Biochemist: The target is a glycosyltransferase family 2 protein from Hymenobacter.

Target sequence: MSPRVSVLVPVYNVEAYIQETLRSLLNQTYQDFEIVVVNDRSTDQTAERIAELNDPRIHLYTNEVNLGRAGTDNYGMTLVRGELVAKMDGDDLCHPERLAKQVAFLDAHPEVDIVGSWVQCFGPGRCCLSTLPTPTIPGP

Starting minibinder: RFDMLMRHDRDEALLDIDVDDDGRVRFSFSDEPFTVERLGPNMYRLTSSRGTRTVVFAPRPRQ

In silico complex, binder last:
């Protein structure tokens, strides 16, 4: 069974941040997702820190050569299985309701292909998410 | 920071959205020419050889 959402997380030398990053995804109120982590051959403990979480939704892949950010993103896009794709940096935090609100928005508005929102995080579990606008063409 | 969710369609190139210091939104694809039409303050239409995509995003918070 394929998850509805794939969250693409490219990582390079983020050992200090990656566990909090991934936990913010694992704590989402929306549950039907996978995390596709693509490691661009980190030279620190990034891969080990990811493996310590031992969560079945986390899928770790490592590039065969260093590809850089764009190459890592492109390789990750070949690995995702979800109908919907989100991207997240390996050193940031995700609002607990990000996926739930964004999925609901796309489901309610089949004419919209991509939805974006601003988020500001003050620490673990403390983020503000911008309200999504109505997807109509506003007049002047 | 700007978070997005997109519908995945086969071999779709990664869409990257960036916002400069003036609050202007920039769209980029890795390998595909496209055009951008602004449909409203928070709505854009991207057109490429693969078709069109409609993008909606929340306005930038003031605080």
């Amino acid at each position: 069974m394929s998850p509805r959402v794939s969250v693409l997380v490219p990582v390079y030398n983020v050992e200090a941040y990656i566990q909090e990053t991934l936990r913010s995804l694992l704590n989402q109120t929306y549950q039907d997702f996978e995390i596709v982590v693509v490691n661009d051959r980190s030279t620190d403990q990034t891969a080990e820190r990811i493996a310590e979480l031992n969560d079945p939704r986390i899928h770790l892949y490592t590039n065969e050569v260093n590809l850089g950010r764009a190459g890592t993103d492109n390789y990750g896009m070949t690995l995702v299985r979800g109908e919907l794709v989100a991207k997240m940096d390996g050193d940031d935090l995700c609002h607990p309701e990000r996926l739930a609100k964004q999925v609901a928005f796309l489901d309610a508005h089949p004419e919209v292909d991509i939805v974006g929102s601003w988020v500001q995080c003050f620490g673990p579990g403390r983020c503000c998410l911008s309200t999504l606008p109505t997807p109509t063409i506003p007049g002047p | 920071r700007f978070d997005m969710l997109m519908r995945h369609d086969r071999d779709e190139a990664l869409l990257d959205i960036d916002v400069d210091d003036d609050g202007r939104v920039r769209f980029s694809f890795s390998d595909e020419p496209f055009t951008v039409e602004r449909l409203g303050p928070n709505m854009y239409r991207l057109t490429s050889s693969r078709g069109t995509r409609t993008v909606v995003f929340a306005p930038r918070p003031r605080q």

Structural biologist: Every structure and outcome we discuss is a computed prediction, not an experimental measurement.

Biochemist: The starting binder is our first template. Is its L5Q+N42S+A58L variant worse at binding the target?

Structural biologist: Yes, it is predicted to be worse. Binder L5 sits among target L84, V85, A86, V103 and L106. Glutamine hydrogen-bonds to target Q102 but loses V85 and V103, and probably suits this greasy pocket poorly. Binder S42 also loses target P133, while L58 reaches target F105, so the blame is uncertain.

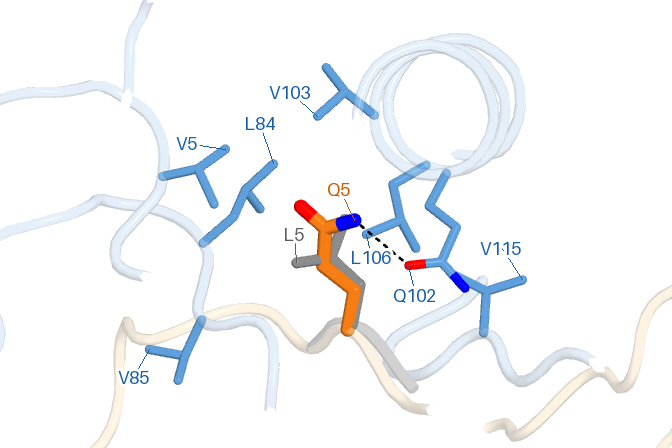
L5Q near target L84, Q102 and V103, with the old side chain gray, the new one orange and target residues blue. Dashes in these pictures mark polar contacts in a single prediction; the text goes by what most predictions agree on, which may be fewer bonds.

Biochemist: Does M4V+V55F+F57Y reduce the binder's hold?

Structural biologist: No, the predicted hold becomes firmer, making this the template. Binder positions 55 and 57, in one strand, still meet target I114 and G116. Binder V4 keeps its backbone hydrogen bond to target R98 but leaves I114. These contacts don't explain the gain.

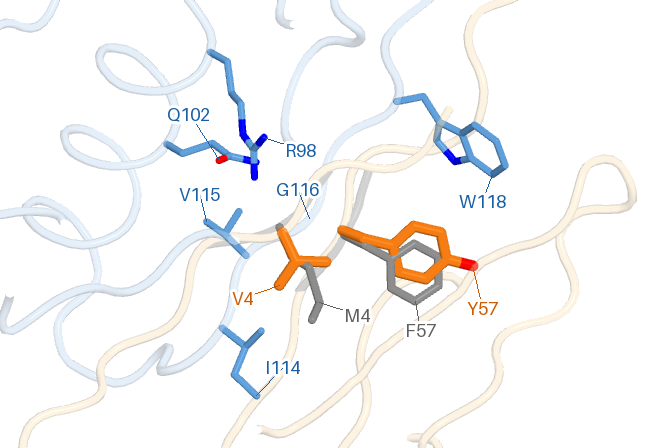
M4V and F57Y near target R98, I114 and G116.

Biochemist: Is L5Y+R7E+A58R likely to hurt the interaction?

Structural biologist: Yes, the prediction is far worse, with no reliable placement of the binder. Tyrosine may crowd the pocket around binder L5. Glutamate cannot replace binder R7's hydrogen bonds to target backbone carbonyls, and might repel target D113. Both explanations are inferences from the template.

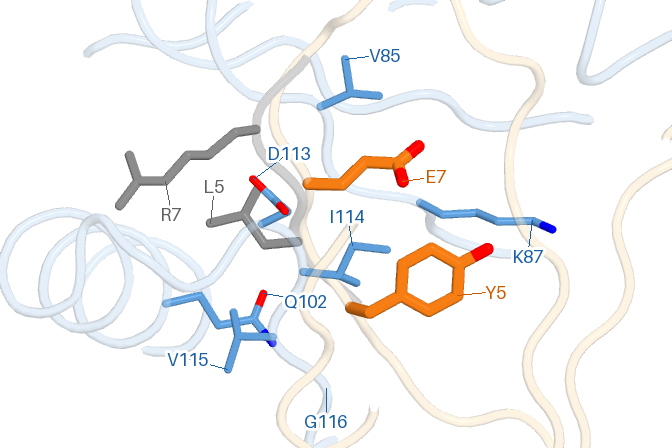
L5Y and R7E with target V85, Q102 and D113.

Biochemist: True or false: with V4F+M43H+R60W, the binder no longer binds as well as the template.

Structural biologist: True, it is predicted to bind less well. Binder F4 gains target I114, and W60 lies against target W118 as arginine did. Binder H43 trades target P135 and T136 for P138. No single cause stands out.

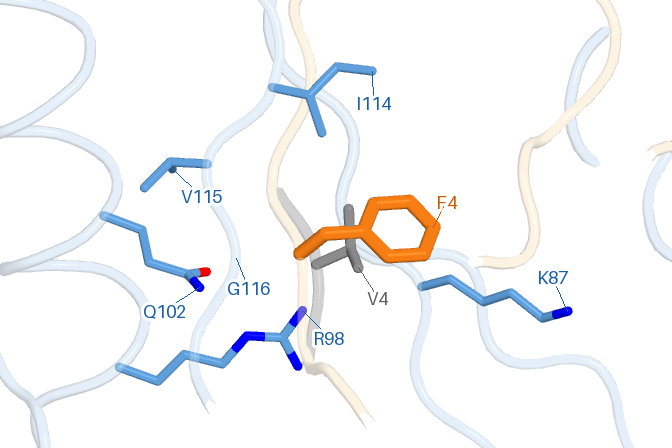
V4F near target K87, R98 and I114.

Biochemist: In deciding what to keep, should we expect R1E+E12P+F29Y to bind worse?

Structural biologist: No, it should bind better, and it becomes the template. Oddly, binder E1 replaces a salt bridge to target D92 with a like-charge pairing. Binder P12 only grazes target M77, and Y29 has no stable partner. Proline might stiffen its loop, but the contacts offer no clear explanation.

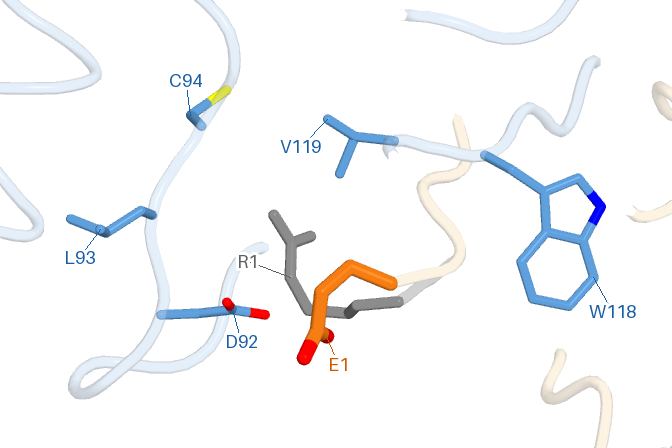
R1E near target D92 and V119.

Biochemist: Is the H8N+M43R+A58G variant worse than this template?

Structural biologist: No, it is predicted to be equivalent, so the template stays. Binder N8 keeps the hydrogen bonds to target G82 and E83 but loses V80. Binder R43 swaps nonpolar contacts for a salt bridge with target E111, and binder G58 retains only backbone bonds. Gains and losses may cancel.

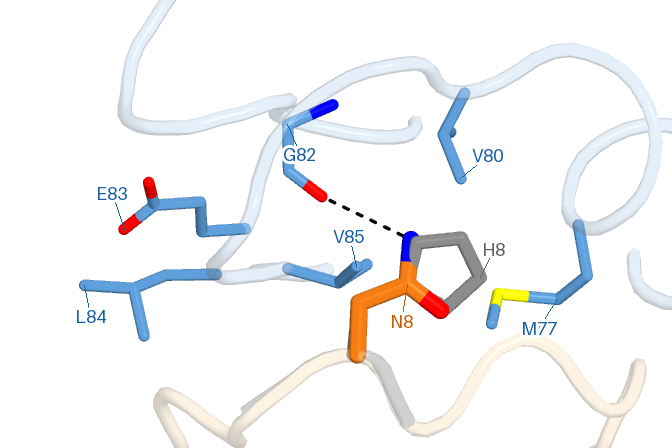
H8N near target V80, G82 and E83.

Biochemist: Does L5M+V56A+Y57F loosen the hold?

Structural biologist: Yes, the modelled hold is reduced. Binder M5 reaches further, to target V5 and L99, and binder F57 adds target W118, but the smaller A56 loses target P133. Methionine's flexibility or alanine's weaker preference for strands could outweigh the added contacts.

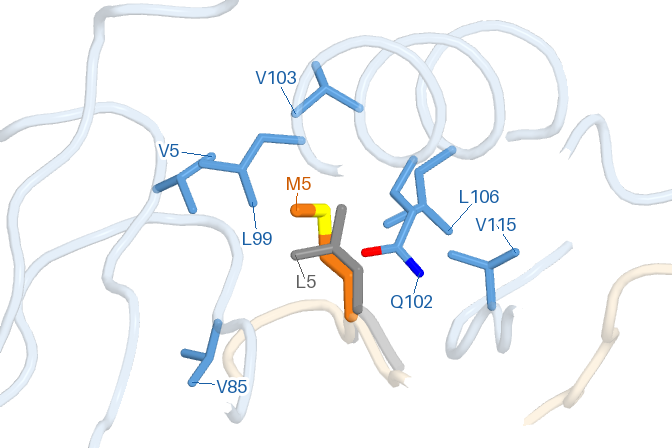
L5M near target V5, L99 and V103.

Biochemist: Would F2V+D3Y+V4Y hurt the interaction?

Structural biologist: Yes, it is predicted to. In the binder's first strand, V2 loses target S117 and W118, and Y3 gives up the salt bridge to target R98. Both tyrosines find new packing, apparently too little to compensate.

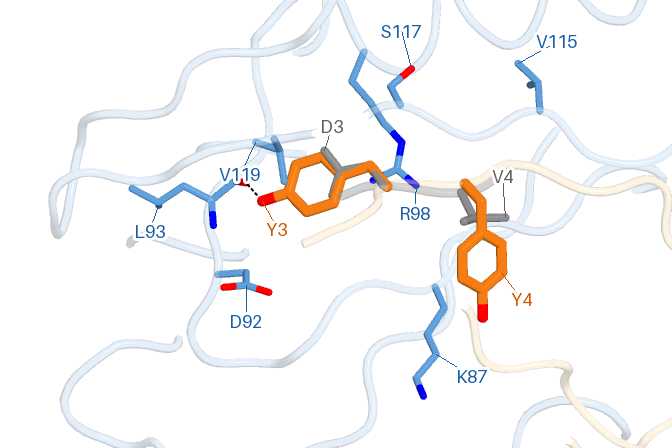
D3Y and V4Y near target K87, L93 and R98.

Biochemist: True or false: D3W+L5F+P59M binds less well than the template.

Structural biologist: True, as modelled. Binder W3 spreads over target K87, M88, D89 and D92, but again the R98 salt bridge goes. Binder F5 stays in the leucine's pocket, and M59 hardly meets the target. I suspect charge pairing matters more here than bulk.

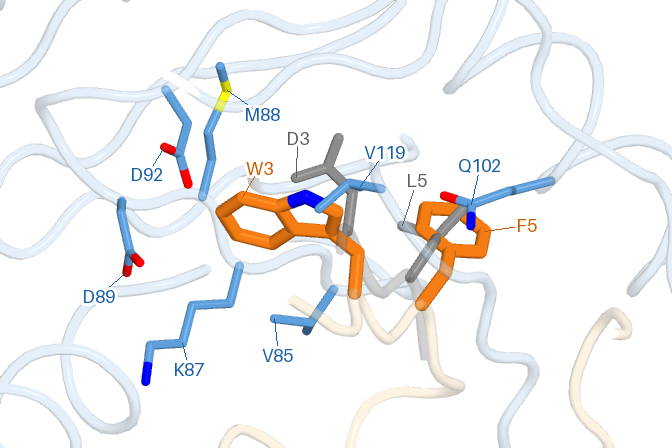
L5F and D3W near target V85, M88 and Q102.

Biochemist: Should R7H+R53L+R60V bind worse than the design we are keeping?

Structural biologist: Yes, it is expected to bind far worse. Binder R7 donates hydrogen bonds to the backbone of target L106 and V112, around a helix end, and the shorter histidine makes neither. Binder L53 and V60 keep their partners, target D113 and W118, which points toward position 7 without isolating it.

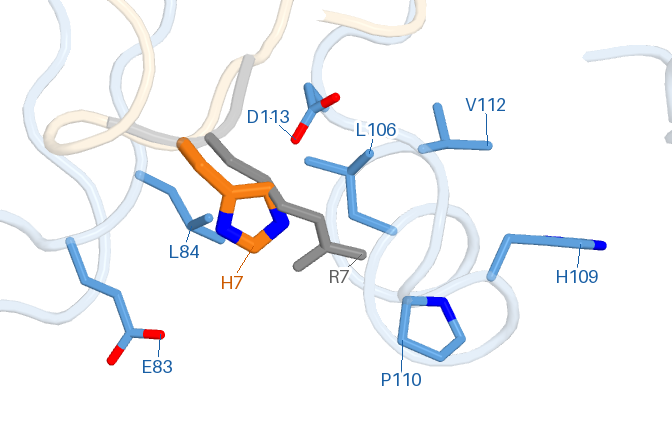
R7H near target L106, V112 and D113.

Biochemist: Is the P12K+V19F+F55L variant worse at binding?

Structural biologist: Yes, it is computed to be worse. Binder F19 loses valine's contact with target W118, while L55 still rests on target I114 and binder K12 only brushes target M77. The lost contact or a looser loop could be responsible.

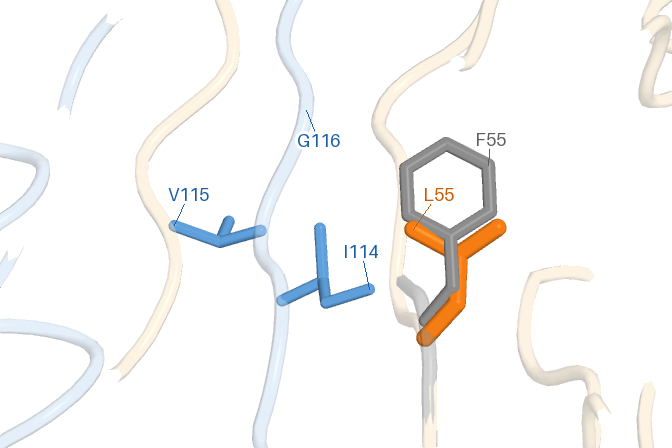
F55L near target I114, V115 and G116.

Biochemist: Does R7M+A13V+R53I weaken the hold?

Structural biologist: Yes, the predicted hold weakens. Methionine is long, but its side chain cannot donate the hydrogen bonds to target L106 and V112. Binder V13 gains target D73, N74 and M77, and binder I53 shifts to target I114, seemingly without making up the loss.

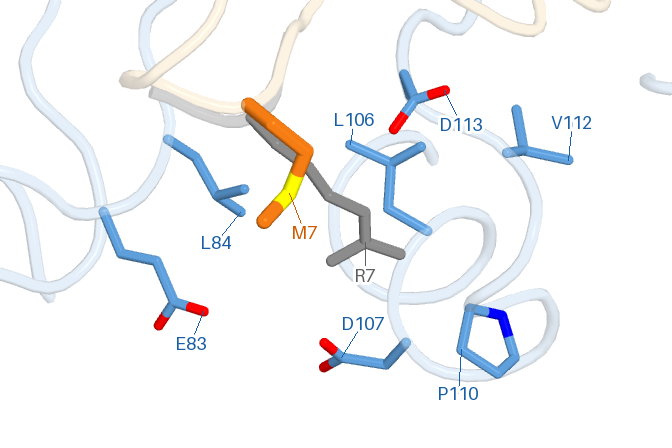
R7M near target L84, L106 and V112.

Biochemist: Is F2V+D3F+A13I likely to hurt?

Structural biologist: Yes, the modelled interaction suffers. Binder V2 again loses target S117 and W118, binder F3 cannot pair with the charge of target R98, and binder I13 finds no lasting contact. Every aromatic tried at position 3 has accompanied a setback, though always alongside other mutations.

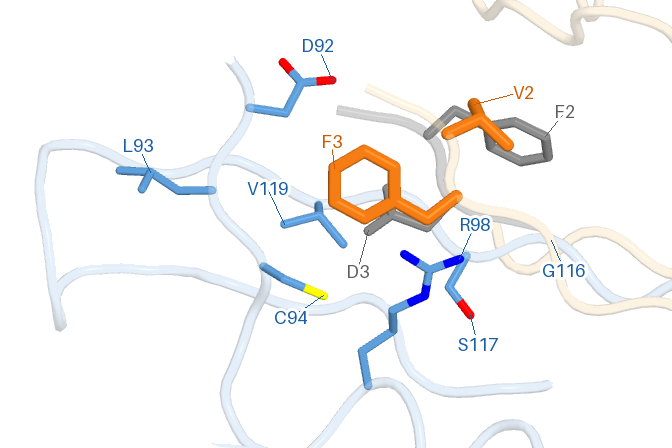
D3F and F2V near target R98, G116 and S117.

Biochemist: True or false: with E1R+F2I+H8N, binding falls below the template's.

Structural biologist: False; it is predicted to bind just as well, and the template stays. Binder R1 regains the salt bridge to target D92, I2 keeps phenylalanine's partners, and N8 preserves histidine's hydrogen bonds. That salt bridge seems to count for little.

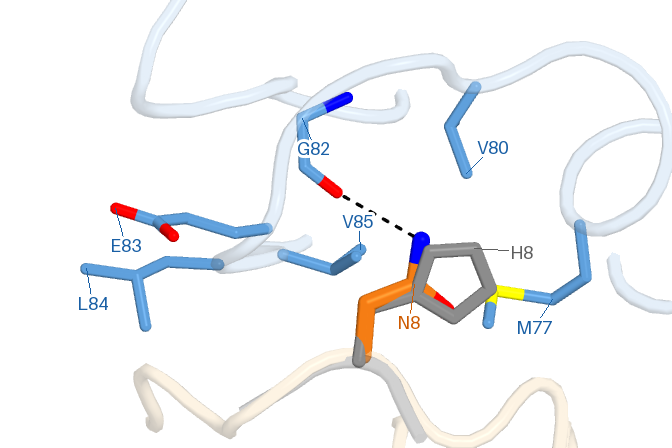
H8N near target G82, E83 and V85.

Biochemist: Before we keep or drop F2I+L14P+A58F, should it bind worse?

Structural biologist: No, it should bind better, and it becomes the template. Binder F58 nestles among target F105, V115, T131, P133 and P138, with backbone bonds to G116 and W118. Binder I2 now touches only target G116, and binder P14 has no stable contact. Filling that largely nonpolar pocket is the likeliest benefit.

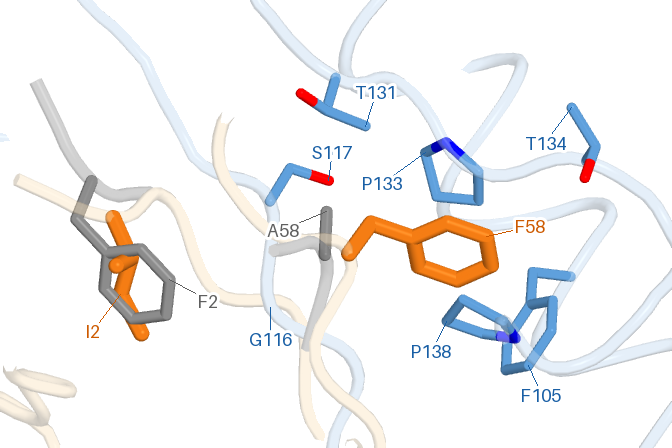
A58F and F2I near target F105, G116, P133 and P138.

Biochemist: Is the E1R+H8N+F58G variant worse than that template?

Structural biologist: Yes, far worse in the prediction. Glycine loses all the ring's packing, and binder P41 and N42 let go of target P140 and P138. The other two mutations appeared together in a neutral round, which implicates position 58. Glycine was probably tolerated earlier because it replaced only alanine.

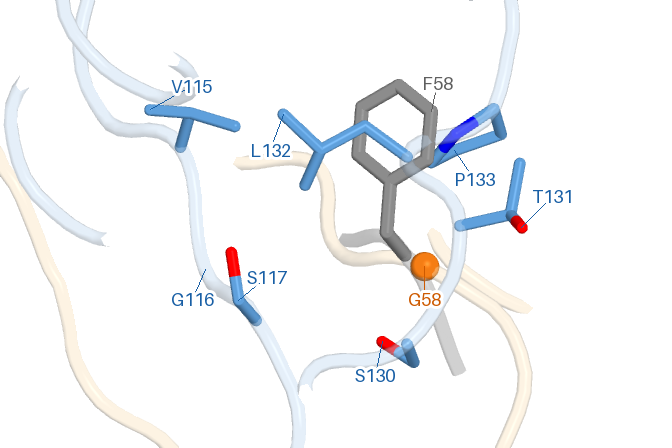
F58G near target V115, T131 and P133.

Biochemist: Does H8N+Y44F+R53Q reduce the hold?

Structural biologist: No, the computed hold becomes firmer, and we carry all three forward. Binder N8 keeps its bonds to target G82 and E83, binder Q53 stays against target D113 and I114, and binder F44 has no regular partner. Elsewhere, binder Y29 gains a hydrogen bond to target D73. That may help, but the cause is unclear.

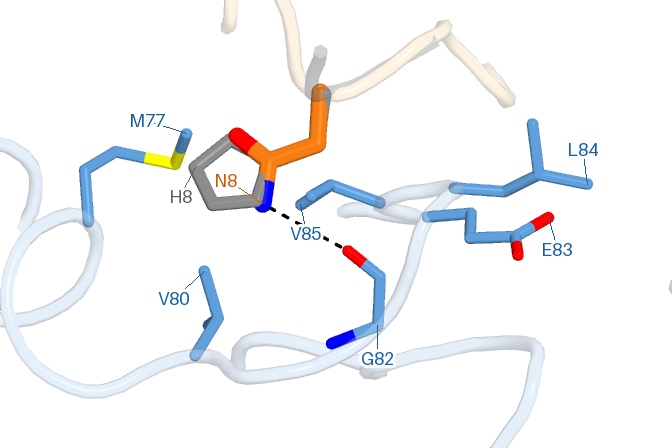
H8N near target V80, E83 and V85.

Biochemist: Would I2V+Y29H+L46M hurt the interaction?

Structural biologist: Yes, it is expected to. Binder Y29 lies against R69 and A70 in a target helix and hydrogen-bonds to D73, whereas histidine merely skims A70. Binder positions 2 and 46 keep their contacts, so losing tyrosine is the plausible cause.

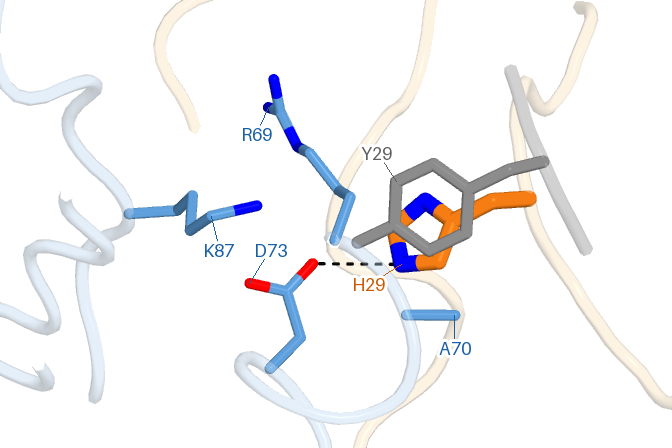
Y29H near target R69, A70 and D73.

Biochemist: True or false: E1M+N8G+R10H binds less well than the template.

Structural biologist: True, according to the prediction. Binder G8 keeps its backbone bond to target E83 but loses the G82 bond and the packing against E83 and V85. Binder M1 loses packing against target V119, while H10 remains peripheral. Weaker anchoring of these binder loops may explain it.

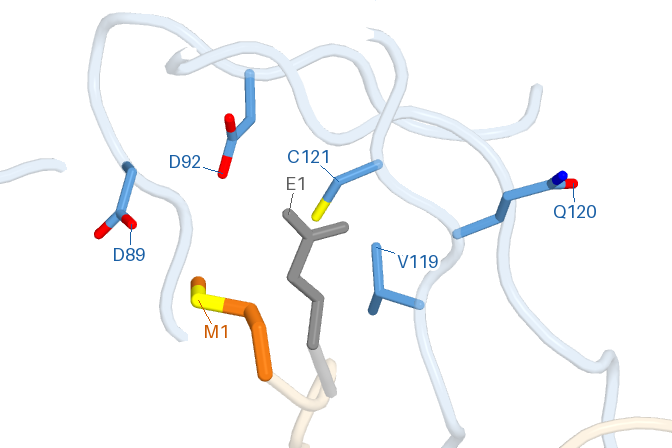
E1M near target D89, D92 and V119.

Biochemist: Which design is best overall?

Structural biologist: The template that combines M4V+V55F+F57Y, R1E+E12P+F29Y, F2I+L14P+A58F and H8N+Y44F+R53Q. It is predicted to bind far better than the start, with a confidently modelled interface.

Final sequence: EIDVLMRNDRDPAPLDIDVDDDGRVRFSYSDEPFTVERLGPNMFRLTSSRGTQTFVYFPRPRQ

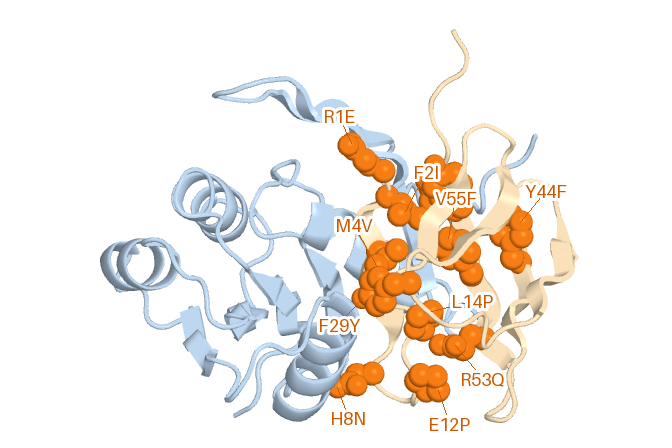
The final complex, with the target pale blue, the binder pale orange and side chains that differ from the start as orange spheres.

Biochemist: What does this target want from a binder?

Structural biologist: The predictions favor two binder strands, around positions 2 to 7 and 53 to 58, making backbone hydrogen bonds along target D113 to W118. On the first, they favor aspartate at 3 to pair with target R98, leucine at 5 for the hydrophobic pocket, and arginine at 7 to reach backbone carbonyls. On the other, they favor valine at 56 and phenylalanine at 58 against target F105. In the binder's loops, asparagine or histidine at 8 suits target G82 and E83, and tyrosine at 29 suits target D73. Position 1 accepts either charge.

They disfavor aromatics at 3, polar or larger replacements at 5, losing arginine at 7, glycine at 8, and removing the ring at 58. Since every round combines mutations, each of these preferences remains an inference.